Designing a nanobody against a Streptomyces cysteine-rich CPCC domain-containing protein

Target sequence: MNKDPEYVCRICGFDFEDVATWECGFPQYVICICCGMESGLEDTDLEKVRNYRAEWVANGALWASPRHQPENWDVLAQMANISAGWR

Starting nanobody: QVQLVESGGGVVQPGRSLRLSCAASGSIEDDDVMGWYRQAPGKQRELVASIIVDMDKLNYADSVKGRFTISRDNSKNTMYLQMNSLKPEDTAVYYCYALVYDEDPDSESVDYFYWGQGTQVTVSS

Predicted structure:
Amino acid sequence: MNKDPEYVCRICGFDFEDVATWECGFPQYVICICCGMESGLEDTDLEKVRNYRAEWVANGALWASPRHQPENWDVLAQMANISAGWR
Amino acid sequence: QVQLVESGGGVVQPGRSLRLSCAASGSIEDDDVMGWYRQAPGKQRELVASIIVDMDKLNYADSVKGRFTISRDNSKNTMYLQMNSLKPEDTAVYYCYALVYDEDPDSESVDYFYWGQGTQVTVSS
């Protein structure tokens, strides 16, 4: 395996745990239930990632699927999951 | 490194106004975001208002639209939140925040999301 799977959303830090968003350099076209990004669309490079993240944060960091939002959700703690290369 | 310092909180009666200030100590670039969160006791933090610096794009939570106004001065180092027609449900600790990317190629910093210590706003009779 030349490249580890990515389980953490590049945008918002949501941890999919067992569902890879990117694998071996290929997007898996998974839609983040938190920020709404589909892997492979606007998360393919750092400039696109940062643009989408800025809009998401500026619009209130809202969940694309609000029923999945944890009761004690902390956006700051979640964004800390973002790997250094995608910050 | 960015440090953010809030001021202007206090105790006011319903219907009154307050103006919060957030002074930033570092450079804020054109593609960065600045804004305000608030957290009431027993509630999750919620975004109140934000601005994408270079586009003057503003966003407000539905609960404050028409009552609160976010703005910056021309120096880019201070942000304000004008809070009019305050209601008891606006009672919370208000934090300013900044999403700032480090452009220094030699930097080892991984911090990019900054927030202040918070300022208390209490709206009560």

The site is largely helical, spanning target R50 to G60 and target V75, L76, M79, A84 and R87. Residues not marked as the target's belong to the nanobody, and numbering is sequential along each chain. All structures and outcomes here are model predictions, not measurements. Each variant is made from, and compared with, the incumbent, the best design so far.

1. Problem: In CDR3, Y97 touches target V57, while Y101 lies against target R50 and R87 and hydrogen-bonds to target R53. What does Y97F+Y101W do? Solution: Predicted affinity hardly changes, so the incumbent stays. F97 keeps its contact, W101 retains only target R50, and Y112 leaves target M79. The lost contacts seem dispensable or offset.

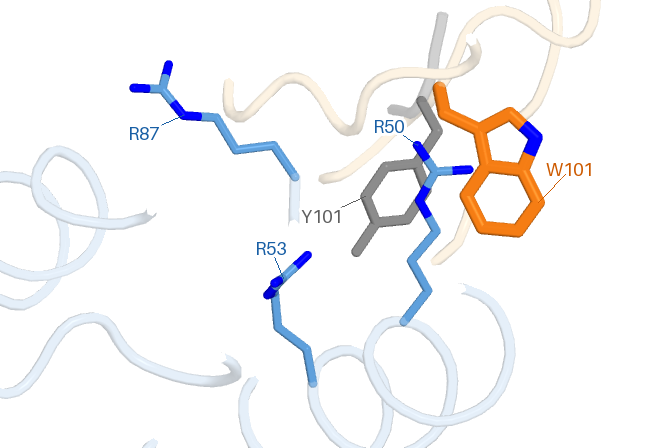
Y101W beside target R50, R53 and R87, with the old side chain gray, the new orange and target residues blue. Dashes in these pictures mark polar contacts in a single prediction; the text counts only contacts that most of the models share.

2. Problem: D111 in CDR3 has no lasting target contact. How does D111Y fare? Solution: It is a predicted loss. No reliable binding arrangement emerges, leaving the cause unclear.

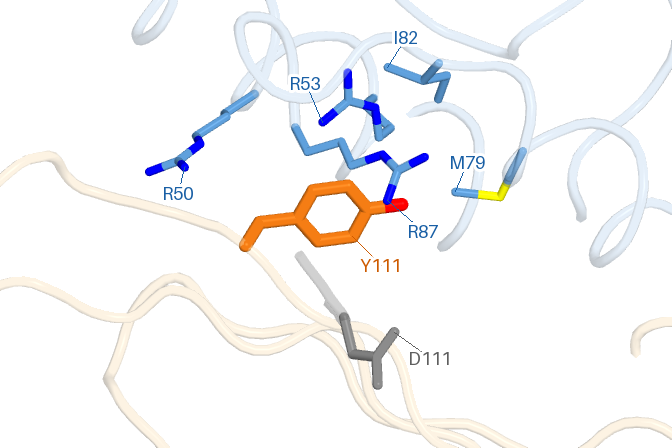
D111Y overlaid on the earlier pose, near target R53, M79 and R87.

3. Problem: I52 in CDR2 rests against target E55 and A58. What follows from I52L? Solution: The prediction is level, and isoleucine stays. Leucine trades target E55 for A54, and L99 loses target R53. Either isomer apparently fits.

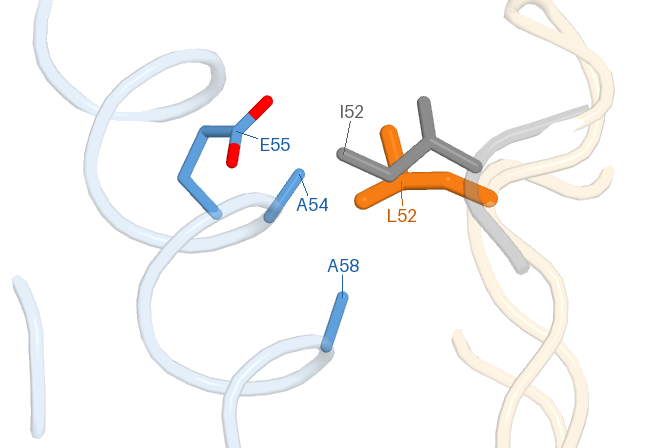
I52L with target A54, E55 and A58.

4. Problem: N59 in CDR2 touches target A58 and N59, hydrogen-bonding to the former's backbone. Y101 meets target R50, R53 and R87. What about N59L+Y101K? Solution: The pair is expected to reduce affinity, and its placement is uncertain. Leucine cannot form a side-chain hydrogen bond, and lysine may repel the arginines.

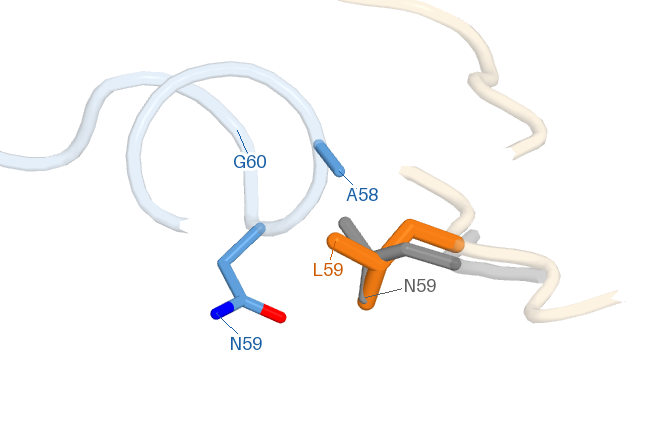
N59L near target A58, N59 and G60.

5. Problem: S109 in CDR3 makes no persistent contact. What does S109P bring? Solution: It comes out behind in the prediction, without a dependable pose. Proline restricts the backbone, perhaps unhelpfully in this version of the loop.

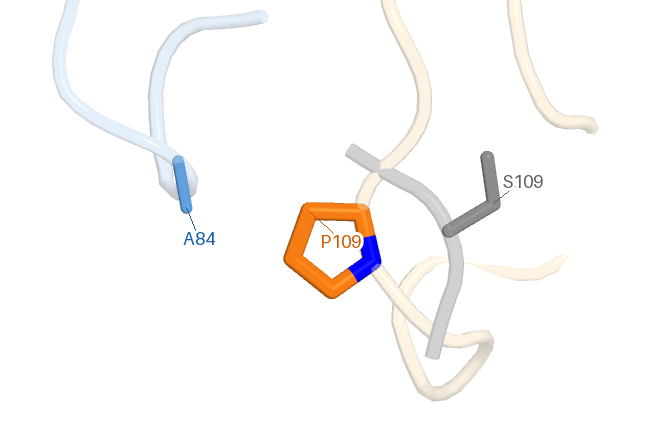
S109P near target A84.

6. Problem: In CDR3, L99 touches target R53 and V57, while E108 and D111 lack steady partners. How does L99F+E108D+D111Y compare? Solution: A predicted gain makes it the incumbent. The pose shifts: F99 meets target V57 and M79, D108 grazes target R87, and Y111 lies against target R53, M79 and R87, hydrogen-bonding to the first. The S109 backbone now bonds to target R87, while N59 and Y101 lose their hydrogen bonds. Since D111Y alone was unfavorable, the tyrosine probably depends on its companions.

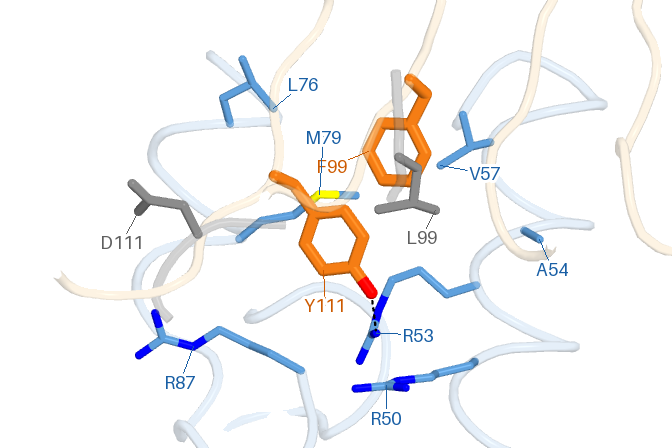
L99F+D111Y among target R53, V57, M79 and R87.

7. Problem: S50 in CDR2 hydrogen-bonds to the target A58 backbone, E103 in CDR3 grazes target R50, and Y111 engages target R53, M79 and R87. What does S50N+E103L+Y111E do? Solution: It is predicted to destabilize the complex. The nanobody sits differently, with N50 bonding to the target W63 backbone, E111 bonding to target H68, and L103 unengaged. Losing several anchors may explain the move.

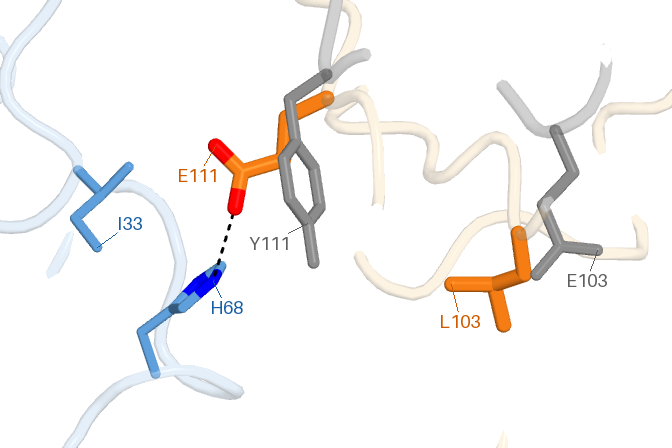
Y111E+E103L with target I33 and H68, the old binder overlaid on the new pose.

8. Problem: Y101 now rests only on target R87. What comes of Y101I? Solution: It is expected to enhance affinity and is carried forward. I101 merely brushes target R50 and R87, but E103 gains a salt bridge to target R50. The smaller side chain may leave room for those charges to pair.

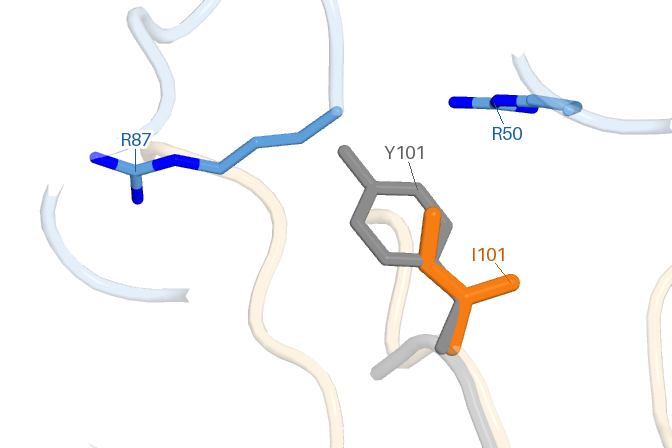
Y101I beside target R50 and R87.

9. Problem: V33 in CDR1 touches target A54, V57 and A58, and Y111 contacts target R53, M79 and R87. How does V33I+Y111H fare? Solution: The predicted loss is large, with no trustworthy pose. Isoleucine may crowd the helix, and histidine may lack tyrosine's reach.

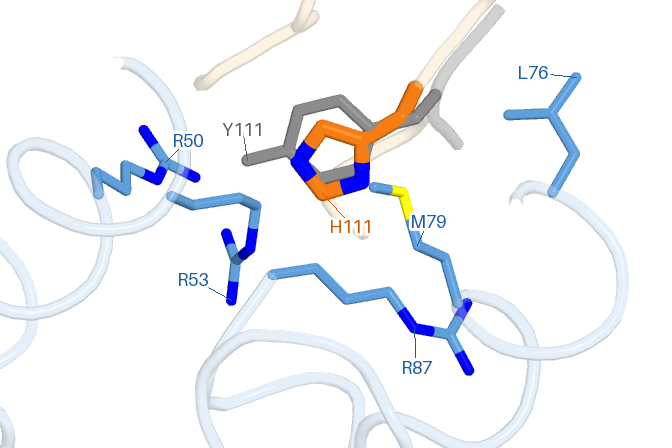
Y111H overlaid on the earlier pose, near target R53, M79 and R87.

10. Problem: S50 bonds to target A58, N59 skims target E55, A58 and N59, and the S109 backbone bonds to target R87. What about S50M+N59T+S109E? Solution: It falls far behind in the prediction and cannot be placed reliably. Methionine may be too bulky for serine's spot, though no substitution is isolated.

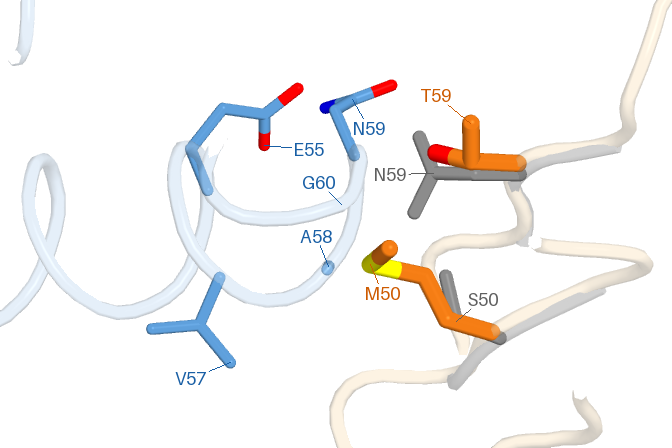
S50M+N59T overlaid on the earlier pose, near target E55, A58 and N59.

11. Problem: S50 holds target A58, E103 pairs with target R50, and F113 in CDR3 covers target V57, V75 and L76. What does S50P+E103D+F113W do? Solution: It is predicted to destabilize the complex greatly, leaving the pose unresolved. Plausible causes are the missing hydroxyl, the shorter acid and the oversized ring.

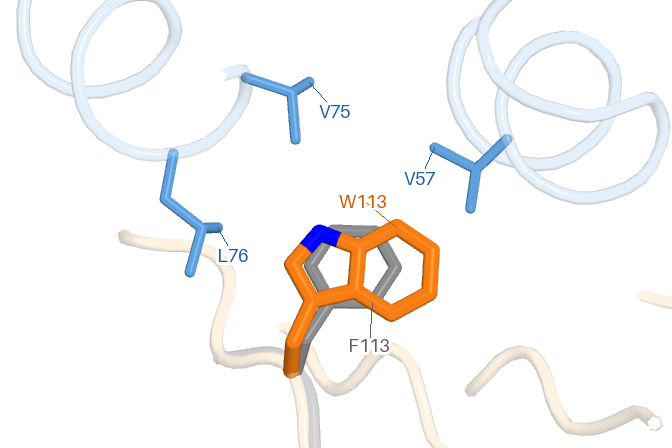
F113W overlaid on the earlier pose, near target V57, V75 and L76.

12. Problem: Y111 lies against target R53, M79 and R87. What follows from Y111D alone? Solution: Expected affinity drops sharply, and no credible pose remains. Although aspartate's charge complements arginine, this spot appears to need tyrosine's broad ring and reach.

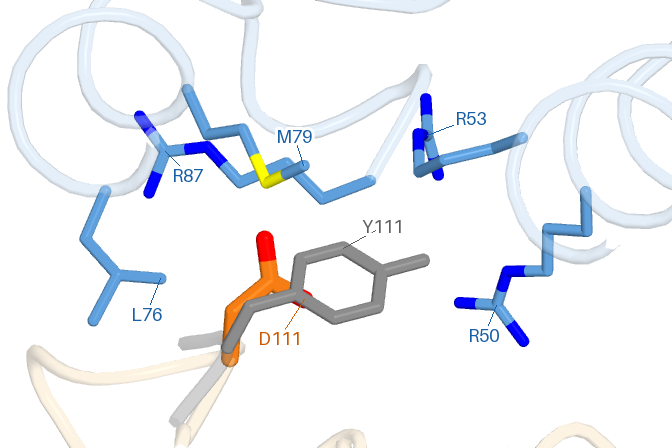
Y111D overlaid on the earlier pose, near target R53, M79 and R87.

13. Problem: V33 touches target A54, V57 and A58, while K57 in CDR2 forms a salt bridge with target E55. How does V33I+K57N compare? Solution: This is a predicted loss. I33 keeps the same partners, but N57 offers target E55 only a hydrogen bond. The missing charge pair or the added bulk could be responsible.

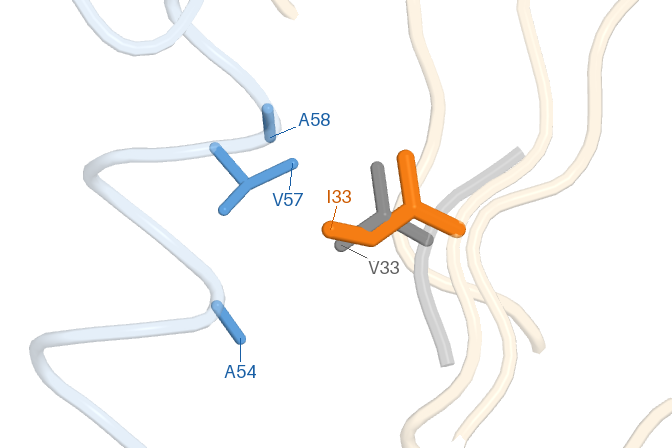
V33I against target A54, V57 and A58.

14. Problem: S50 bonds to target A58, I52 touches target A54, E55 and A58, and Y112 in CDR3 grazes target L76. What about S50A+I52L+Y112Q? Solution: It is expected to reduce affinity. All three keep their neighbors, but A50 lacks the hydrogen bond. F113 loses target V75, while I101 settles onto target R87. With I52L neutral earlier, the missing serine hydroxyl is a reasonable suspect.

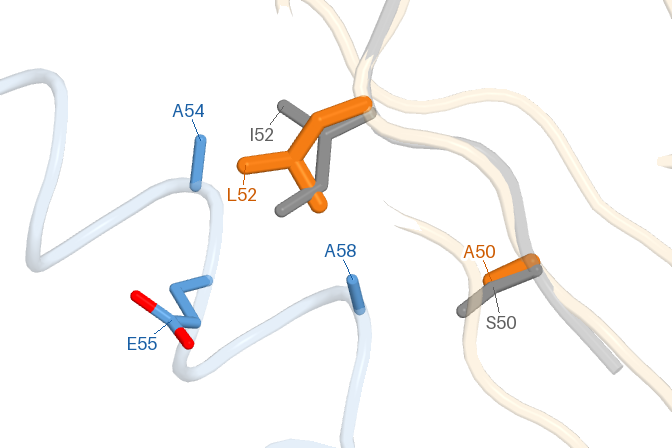
I52L+S50A beside target A54, E55 and A58.

15. Problem: V33 meets target A54, V57 and A58, I101 brushes target R50 and R87, and Y112 skims target L76. What does V33I+I101L+Y112F do? Solution: It comes out behind in the prediction. Contacts persist, and N59 draws closer to target N59, so they offer no explanation.

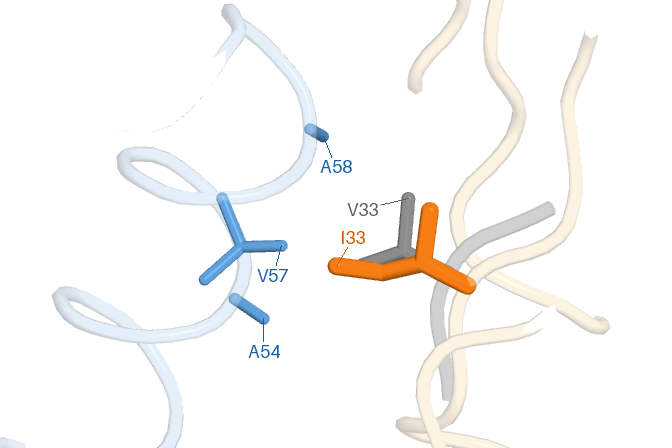
V33I with target A54, V57 and A58.

16. Problem: Neither D32 in CDR1 nor D56 in CDR2 steadily touches the target. How does D32E+D56G fare? Solution: It comes out ahead in the prediction and becomes the incumbent. E32 just reaches target R50 and A54, while G56 stays unengaged. A longer acid near arginine or a more flexible turn might help, but the contacts say little.

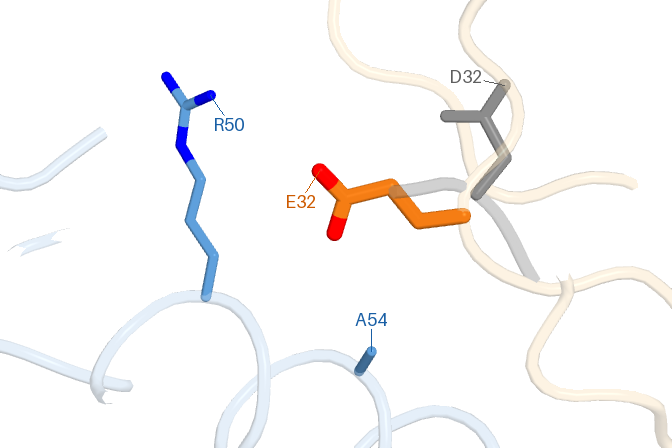
D32E near target R50 and A54.

17. Problem: I52 touches target A54, E55 and A58. What does I52L do in this setting? Solution: Modelled affinity is about the same, so the incumbent holds. L52 loses target A58, and K57 sits less snugly against target E55, apparently at little cost.

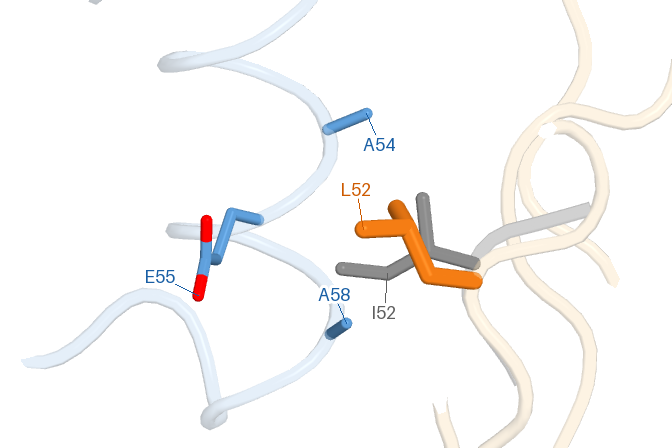
I52L beside target A54, E55 and A58.

18. Problem: D31 in CDR1 has no steady partner, and the S109 backbone bonds to target R87. What comes of D31V+S109P? Solution: The pair is predicted to stabilize the complex and is kept. P109 preserves the bond and also rests against target R87. V31 stays unengaged, and V33 loses target V57. Proline, unfavorable in variant 5, may suit the loop now that it meets the target, although D31V could also contribute.

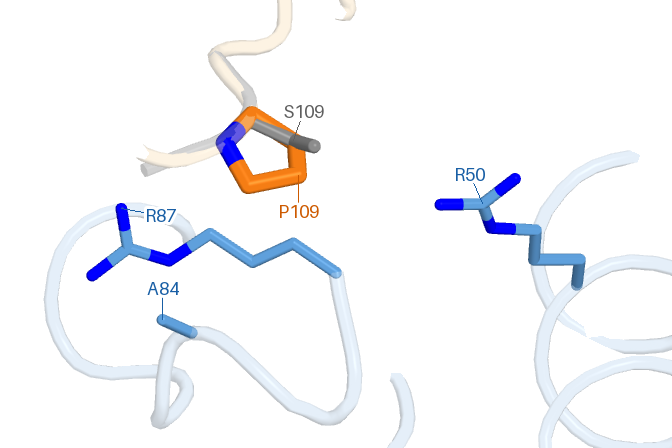
S109P near target R50, A84 and R87.

19. Problem: E29 in CDR1 lacks a lasting contact, and I52 touches target A54, E55 and A58. How does E29V+I52L compare? Solution: The prediction is essentially tied, and neither substitution is kept. V29 stays unengaged, L52 loses target A58, K57 loosens against target E55, and V33 regains target V57. These shifts may cancel.

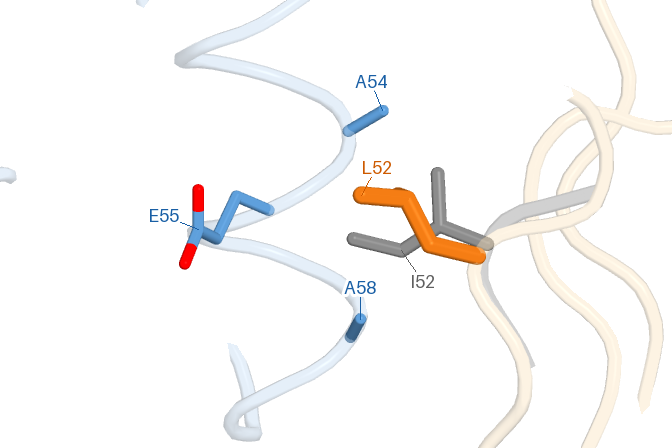
I52L against target A54, E55 and A58.

The best design is variant 18, which carries D31V+D32E+D56G+L99F+Y101I+E108D+S109P+D111Y and comes out far ahead of the start in the prediction, with a confidently modelled interface.

Final nanobody: QVQLVESGGGVVQPGRSLRLSCAASGSIEDVEVMGWYRQAPGKQRELVASIIVDMGKLNYADSVKGRFTISRDNSKNTMYLQMNSLKPEDTAVYYCYAFVIDEDPDSDPVYYFYWGQGTQVTVSS

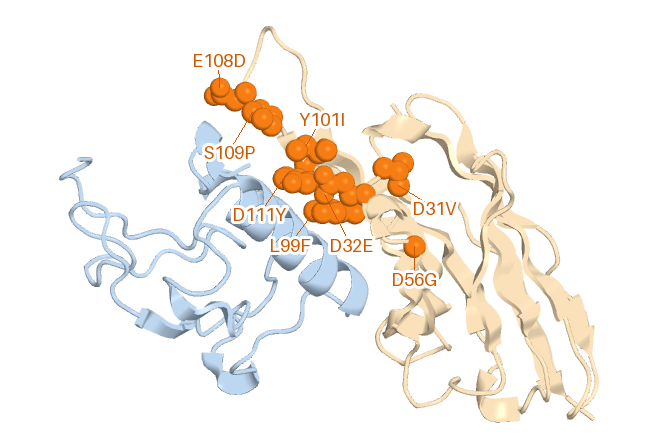
The final complex, with the target pale blue, the binder pale orange and side chains that differ from the start as orange spheres.

The predictions favor an aromatic CDR3 over the target's hydrophobic and arginine side chains: F99 on target R53, V57 and M79, F113 on target V57, V75 and L76, and Y111 among target R53, M79 and R87. Isoleucine is preferred to tyrosine at 101, and P109 appears to fit once the loop reaches target R87.

Along the target helix bearing A54 and A58, they favor compact V33, hydrogen-bonding S50, and isoleucine or leucine at 52. Salt bridges from K57 to target E55 and from E103 to target R50 complete the interface.

The clearest thing to avoid is exchanging the established Y111 for an acid. Every variant that enlarges V33 or replaces S50 is also a predicted loss, as are those altering K57, E103 or F113, although none of these changes is tested alone.